Designing a nanobody against the endonuclease VapC

A site that mixes oily side chains with charged ones poses a problem of balance: a binder must cover the nonpolar surface without stripping water from polar groups and leaving them unpartnered. The tRNA(fMet)-specific endonuclease VapC presents such a site, with aromatic, aliphatic, acidic and basic residues spread over helices and loops. Every structure and binding outcome here comes from prediction, not measurement.

The target sequence is: MIYVLDTHVLIWYFIGSKRLKRKLREKIEEVRNAGGRLLVPTIVLAEALAIAEKGKVKFDFQDMYQLIKNESEFEIISFSPEILEEVLHTQIPEIHDRIIVATAKFYKAWILTKDKIIRESGEVEKL

The starting nanobody is: QVQLQESGGGLVQPGGSLRLSCAASGTFSEYAILGWYRQAPGKERELVASIFSGGITHYAESVEGRFTISRDNVKNTLYLQMNSLKPEDTAMYYCRDFTSGSWGQGTQVTVSS

The two are predicted to dock like this:
């Protein structure tokens, strides 16, 4: 089973935030216990870095990045030309979300997100 | 803010065992990710073991099978059981609460004959 994490889900998971709904946290843990795949697009990491630098959410980006690299269930996925082709066929207004959704489509993955626009788009399987 | 204090380090012969403890001044978050890091002289600090809120553990390849991370939520304490110690395990060991960003002060582990 393959899942893509959006930026806030990733951050909230690694900082232990209560803003991450129990259902989403339990799904992440279930996937990890089953040896599944949790995809982290590089655009998500770029957004997380920006959030950390602005200080709106307090967390250490390098610490989170090191944990991600250390955990085999988390796979960092580059924004490739092949994924860009998928972006061309993805109907999401905001470009960063569009890239995230296109990545999920490319990998035939589900998306772990709370974003209403993504969830209501019909572009990708969601939890 | 969580304050962390490590203990249990010391001098041990190769093949020996030590159990490190990390006491927290407050309650660890039920969702906290906790870890042990180490830093040998002249090297960068490295993650040795981590434990996630769901109980999932991961270990650096160099310690897998020899070290065990655990947490006791009643005592609010993180542990690292270190078995079959090697000279390469000599380092200052630090407790980390990833959620709060807190570090402990460190406890020295020295493995020599």
């Amino acid at each position: 089973m393959i899942y893509v994490l959006d930026t806030h889900v990733l951050i909230w998971y690694f900082i232990g935030s209560k803003r991450l709904k129990r259902k989403l946290r339990e799904k992440i843990e279930e996937v990890r216990n089953a040896g599944g795949r949790l995809l982290v697009p590089t655009i998500v990491l770029a957004e997380a870095l920006a959030i950390a630098e602005k200080g709106k959410v307090k967390f250490d980006f390098q610490d989170m990045y090191q944990l991600i690299k250390n955990e085999s269930e988390f796979e960092i996925i580059s924004f490739s030309p092949e994924i860009l082709e998928e972006v061309l066929h993805t109907q999401i207004p905001e470009i960063h979300d569009r890239i995230i959704v296109a990545t999920a489509k490319f990998y035939k993955a589900w998306i772990l997100t709370k974003d209403k626009i993504i969830r209501e788009s019909g572009e990708v399987e969601k939890l | 803010q969580v304050q962390l204090q490590e203990s249990g380090g010391g001098l041990v012969q190769p093949g020996g065992s030590l159990r490190l403890s990390c006491a927290a001044s407050g309650t660890f978050s039920e969702y906290a990710i906790l870890g042990w890091y180490r830093q040998a002289p002249g090297k960068e600090r490295e993650l040795v073991a981590s434990i996630f809120s769901g109980g999932i553990t991961h270990y650096a390849e160099s310690v897998e099978g020899r070290f065990t991370i655990s947490r006791d939520n009643v005592k609010n304490t993180l542990y690292l059981q270190m078995n079959s110690l090697k000279p390469e395990d000599t380092a200052m060991y630090y407790c980390r609460d990833f959620t709060s960003g807190s570090w402990g002060q460190g406890t020295q582990v020295t493995v020599s004959s």

Numbering is sequential along each chain and follows no antibody scheme. Each round makes one or two replacements in the binder and is judged against the best design so far.

Round 1 makes F98->W in CDR3, which is predicted to be neutral. Phenylalanine lies against target D63 and L67, while tryptophan keeps only D63. Binder F52 picks up target L67 and leaves target E71, so contacts seem merely redistributed. The starting design stays.

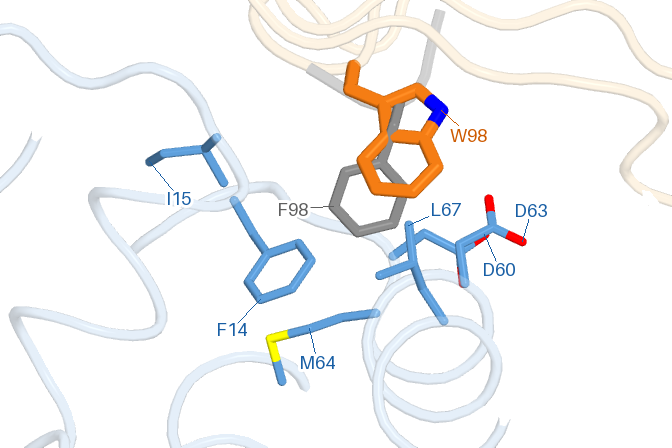
F98->W near target F14, D63 and L67, with the old side chain gray, the new one orange and target residues blue. Here and below, any dashes link polar atoms that lie close in one sampled model; the discussion ignores those that don't recur across predictions.

Round 2 makes T99->Y in CDR3, a large predicted loss. Threonine touches target I15 and hydrogen bonds to its backbone, whereas the variant cannot be placed reliably. A bulky ring probably cannot put its hydroxyl where threonine does.

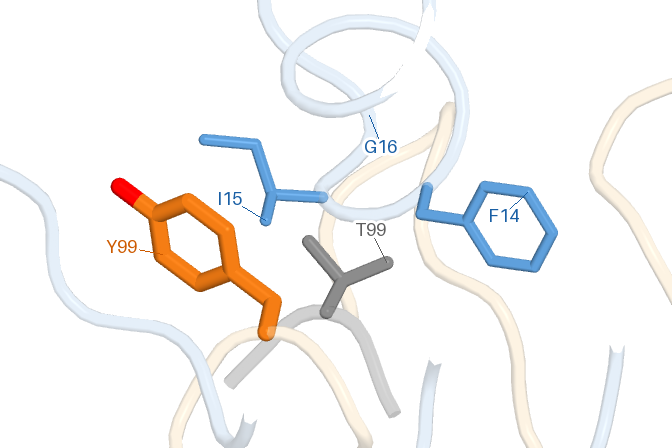
T99->Y beside target F14, I15 and G16.

Round 3 pairs I33->T in CDR1 with S53->A in CDR2 and is predicted to improve binding. Isoleucine rests on target F14; threonine hydrogen bonds to that residue's backbone and touches target I15. Binder position 53 only grazes target R25 and E29, before and after. The new hydrogen bond is a tempting explanation, but other contacts shift too, and neither replacement is isolated. Both are carried forward.

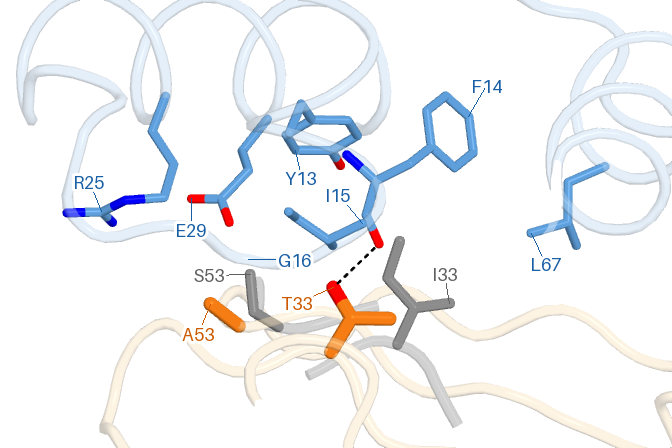
I33->T and S53->A with target F14, I15, R25 and E29.

In round 4, H58->R in CDR2 is predicted to be strongly deleterious. Histidine contacts target L67 and hydrogen bonds to target E71. Arginine could in principle pair with that glutamate, but no dependable complex emerges, so the contacts leave the loss unexplained.

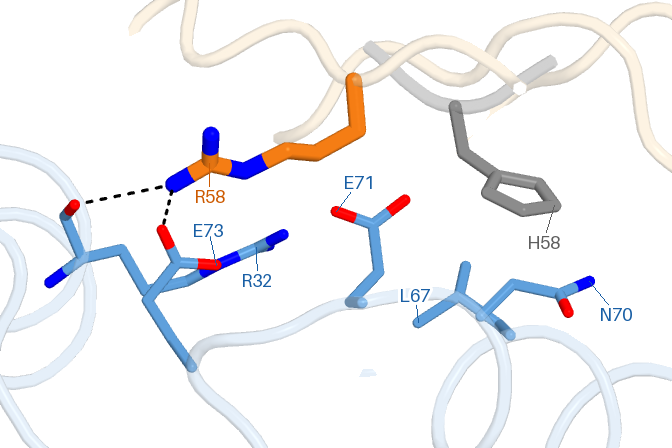
H58->R among target R32, L67, E71 and E73.

Round 5 tries F52->I in CDR2, which is predicted to diminish binding sharply. Phenylalanine sits against the hydrophobic cluster of target Y13, F14 and L67; with isoleucine, the binding mode is uncertain. Hydrophobicity alone appears insufficient without the ring's shape and reach.

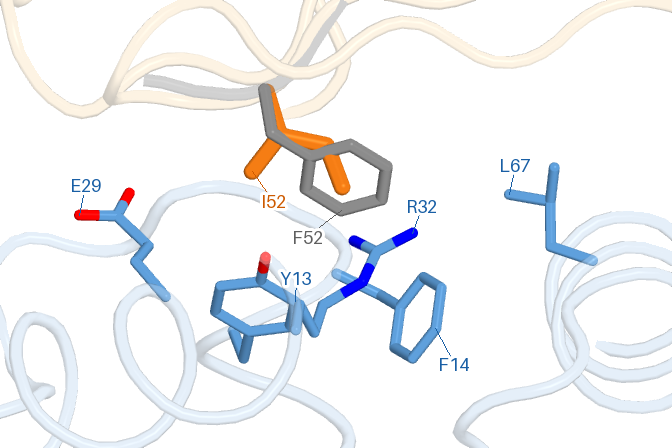
F52->I laid onto the earlier design's pose, near target Y13, F14 and L67.

Round 6 tries F52->P, and the predicted loss is again large. No reliable arrangement is found. Proline presumably cannot span target Y13, F14 and L67 as phenylalanine does, and it may also distort CDR2.

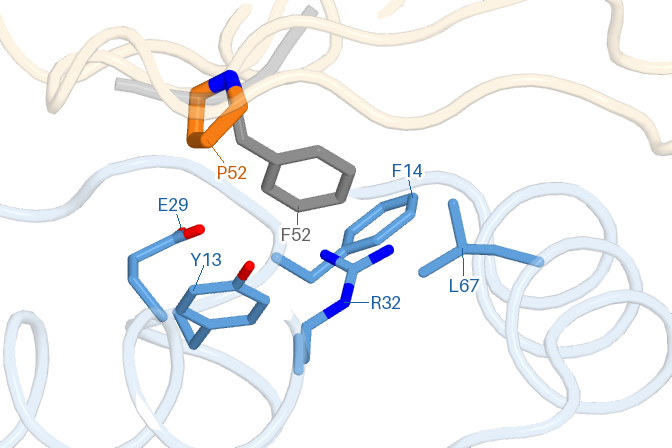
F52->P facing target Y13, F14 and L67.

In round 7, A32->E in CDR1 is predicted to impair binding severely. Alanine only brushes target G16, and the variant has no trustworthy placement. There may be too little room or water here for a carboxylate, so light contact need not mean freedom to vary.

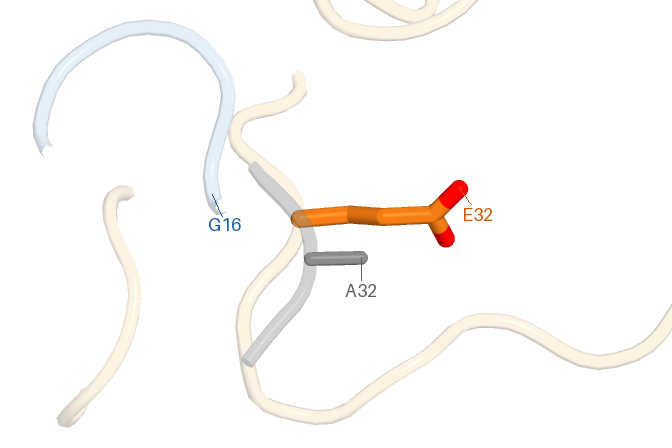
A32->E next to target G16.

Round 8 makes S50->P in CDR2, which is predicted to be beneficial. Both residues scarcely reach target L67, and binder H58 loses its contact there, so contacts do not explain the gain. Proline might help by restricting the backbone. It joins T33 and A53 in the best design so far.

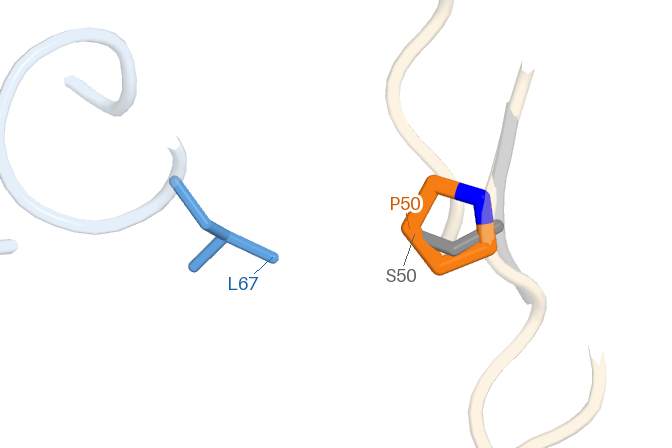
S50->P beside target L67.

Round 9 combines F52->Y with F98->V, and the variant is predicted to bind far more weakly. The two phenylalanines together cover target Y13, F14, I15 and L67, and their replacement leaves no convincing complex. The added hydroxyl, the smaller valine or both could be responsible.

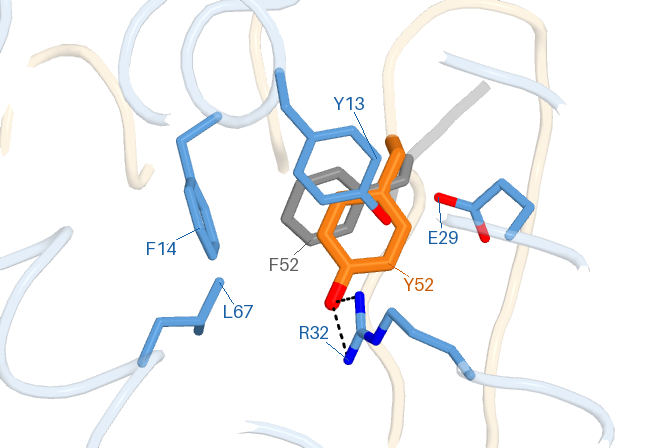
F52->Y near target Y13, F14 and L67.

Round 10 combines T33->K with H58->S, for a large predicted loss. Threonine now hydrogen bonds to the backbone of target F14 and G16, while histidine touches target N70 and bonds to E71. The variant's position is unresolved. Lysine may crowd the target backbone and serine may fall short, but their effects cannot be separated.

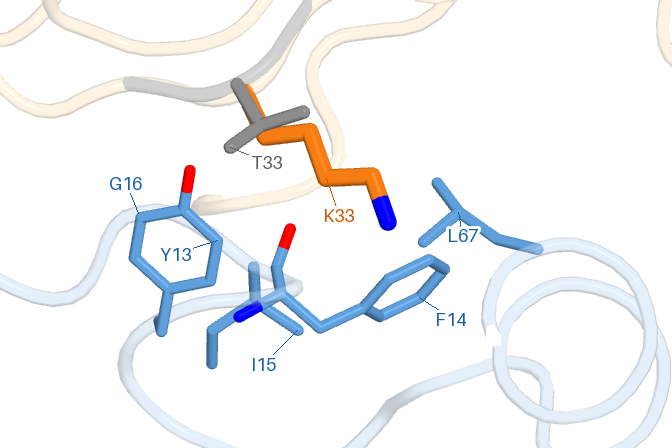
T33->K laid onto the earlier design's pose, near target F14, I15 and G16.

In round 11, T33->N is predicted to diminish binding. Asparagine still hydrogen bonds to the target backbone, at Y13 and F14, but target I15 loses its packing with binder positions 33 and 98. Hydrogen bonds apparently do not make up for threonine's shape.

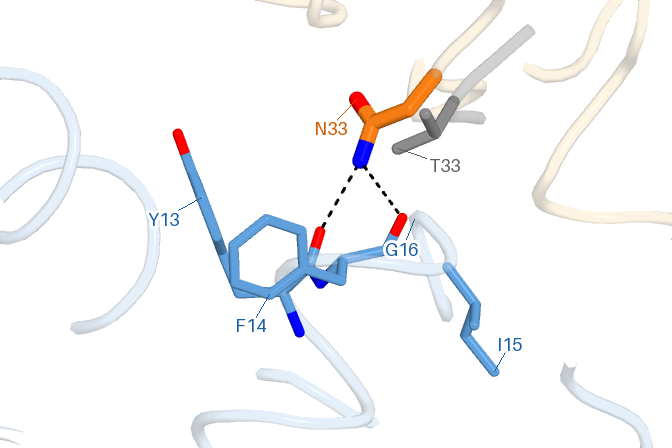
T33->N alongside target Y13, F14, I15 and G16.

Round 12 makes the reversal T33->I, which is predicted to be neutral. Isoleucine trades the backbone hydrogen bonds for nonpolar contact with target F14, a warning against crediting round 3 to hydrogen bonding alone. Both residues branch at the beta carbon, and that shared shape may matter more. Threonine is retained.

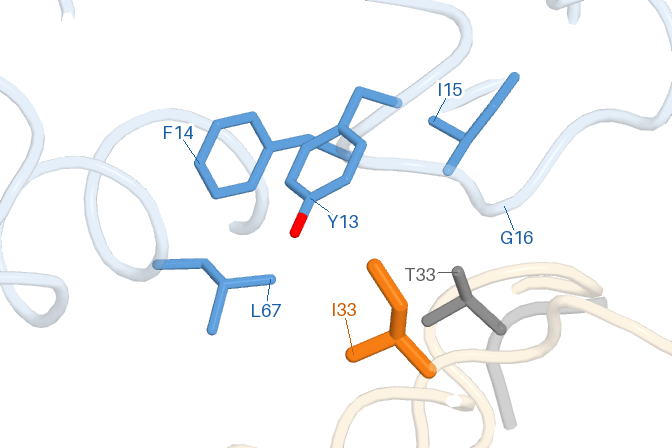
T33->I with target F14, I15 and G16.

Round 13 returns to F98->W, which is now predicted to boost binding. Phenylalanine at this stage contacts target F14 and I15; tryptophan spans target F14, D63 and L67, and binder H58 regains L67. The broader ring plausibly bridges the patch better. Since it is neutral in round 1, its value seems to depend on the intervening replacements. W98 enters the best design so far.

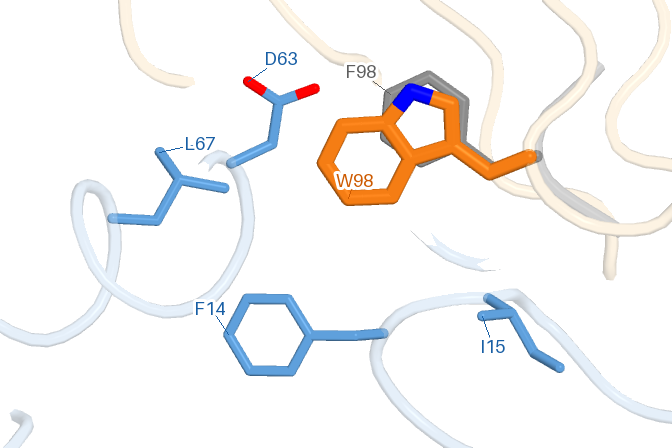
F98->W among target F14, I15, D63 and L67.

In round 14, G54->S in CDR2 leaves predicted binding about the same. Glycine already hydrogen bonds to target E29 through its backbone. Serine bonds to and rests against E29, but binder I56 loses its contact with that glutamate, suggesting an even exchange. Glycine stays.

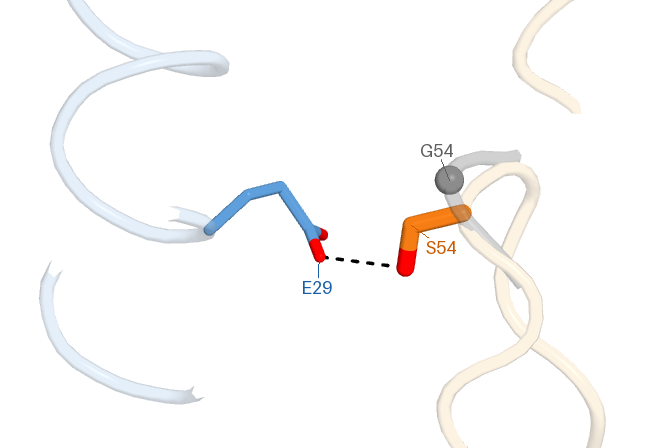
G54->S beside target E29.

Round 15 pairs Y31->I in CDR1 with T33->R and is predicted to be strongly deleterious. Tyrosine lies along target K18 and R25, and threonine against F14 and I15; the variant cannot be positioned with confidence. A long cation at binder position 33 is a suspect, as in round 10, but neither round isolates it.

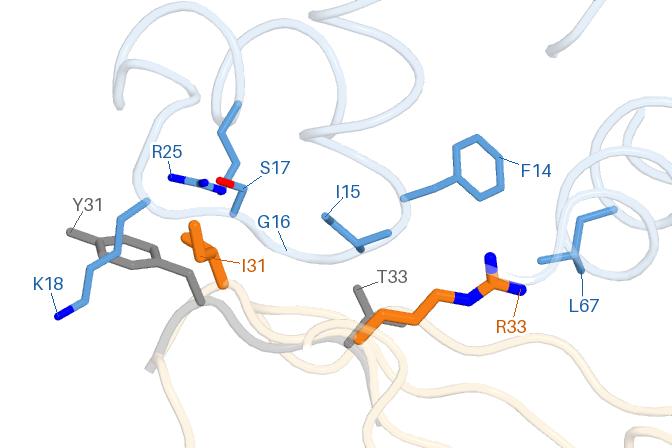
Y31->I and T33->R laid onto the earlier design's pose, near target F14, I15, K18 and R25.

Round 16 makes T33->L, which is predicted to impair binding greatly. Leucine loses the backbone hydrogen bond and only skims target F14 and L67, while binder framework residues Y37 and L47 let go of target D63. Its isomer isoleucine is tolerated in round 12, which points to the position of the branch as the important difference.

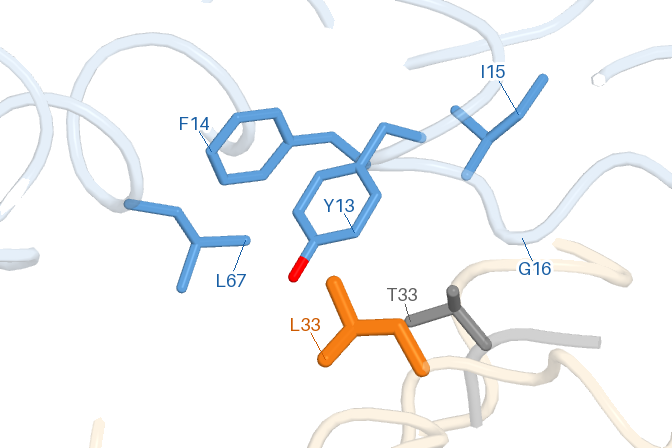
T33->L near target F14, I15 and L67.

Round 17 revisits H58->R, this time predicted to be neutral. Histidine touches target L67, N70 and E71. Arginine forms salt bridges with target E71 and E73 but approaches the positive target R32, so attraction and repulsion may cancel. The binder has acquired P50 and W98 since round 4, and that context appears to matter. Histidine is kept.

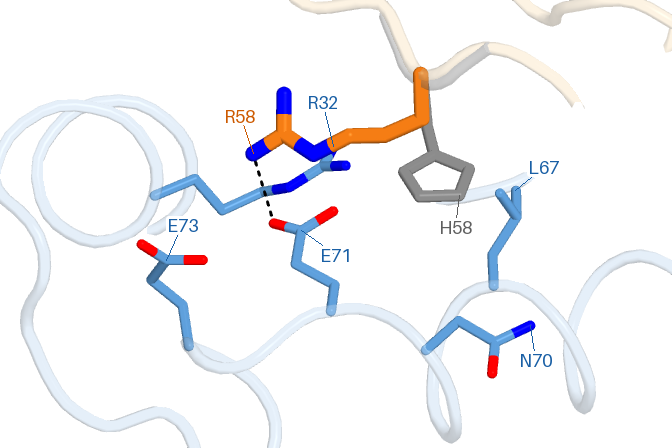
H58->R with target R32, N70, E71 and E73.

In round 18, P50->G gives a design predicted to bind more weakly. Proline by now rests on target L67, whereas glycine makes no consistent contact, and new polar contacts elsewhere do not compensate. Lost packing and a looser backbone are both plausible causes, and the latter also fits proline's advantage over serine.

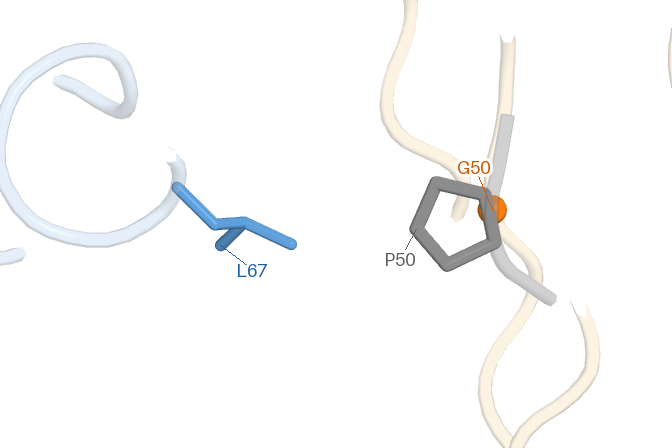
P50->G next to target L67.

Round 19 combines Y31->T with T33->V and is predicted to be neutral. At binder position 31, threonine gives up target K18, keeps R25 and hydrogen bonds to the backbone of G16. Valine loses the bond to target F14 and only grazes that stretch. Its tolerance fits a preference for beta branching, although its partner replacement could be compensating. Neither is kept.

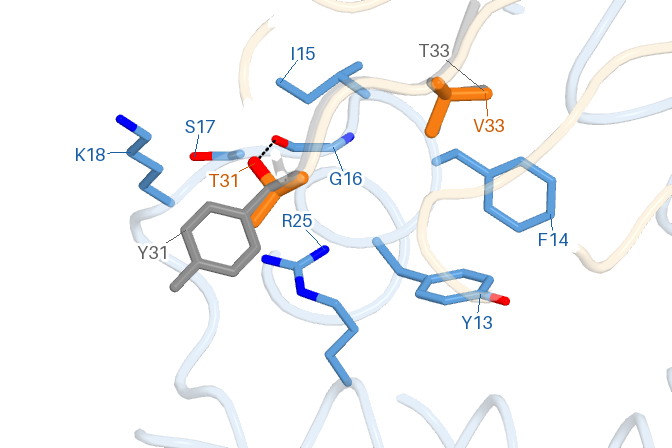
Y31->T and T33->V with target F14, G16, K18 and R25.

The best design overall comes from round 13 and carries I33->T, S50->P, S53->A and F98->W. It is predicted to bind far more tightly than the start, though confidence in its modelled interface is only moderate.

Its sequence is: QVQLQESGGGLVQPGGSLRLSCAASGTFSEYATLGWYRQAPGKERELVAPIFAGGITHYAESVEGRFTISRDNVKNTLYLQMNSLKPEDTAMYYCRDWTSGSWGQGTQVTVSS

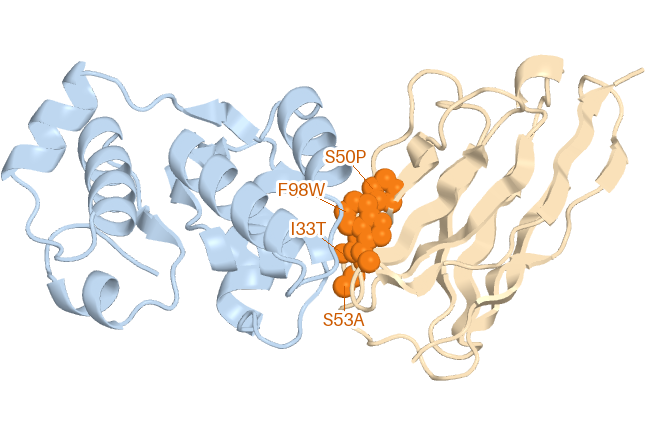
The whole final complex, with the target pale blue, the binder pale orange and side chains that differ from the start as orange spheres.

The predictions favor an aromatic core on the binder, with F52 against target Y13, F14 and L67, and W98 reaching across target F14, D63 and L67 once the other replacements are present. Nearby, binder position 50 does better with proline than with serine or glycine. Along target F14 to G16, they favor threonine at binder position 99 and a beta-branched residue at 33, whether threonine, isoleucine or perhaps valine. Around this core, binder Y31 meets target K18 and R25, binder Y37 and L47 meet target D63, and binder H58 meets target E71, where arginine is tolerated only in some contexts.

The predictions disfavor isoleucine or proline at binder position 52, tyrosine at 99, glutamate at 32, and leucine or asparagine at 33, where long cations are also suspect. Overall, they appear to reward a close fit to the hydrophobic patch and its neighboring backbone more than extra hydrogen bonds or salt bridges.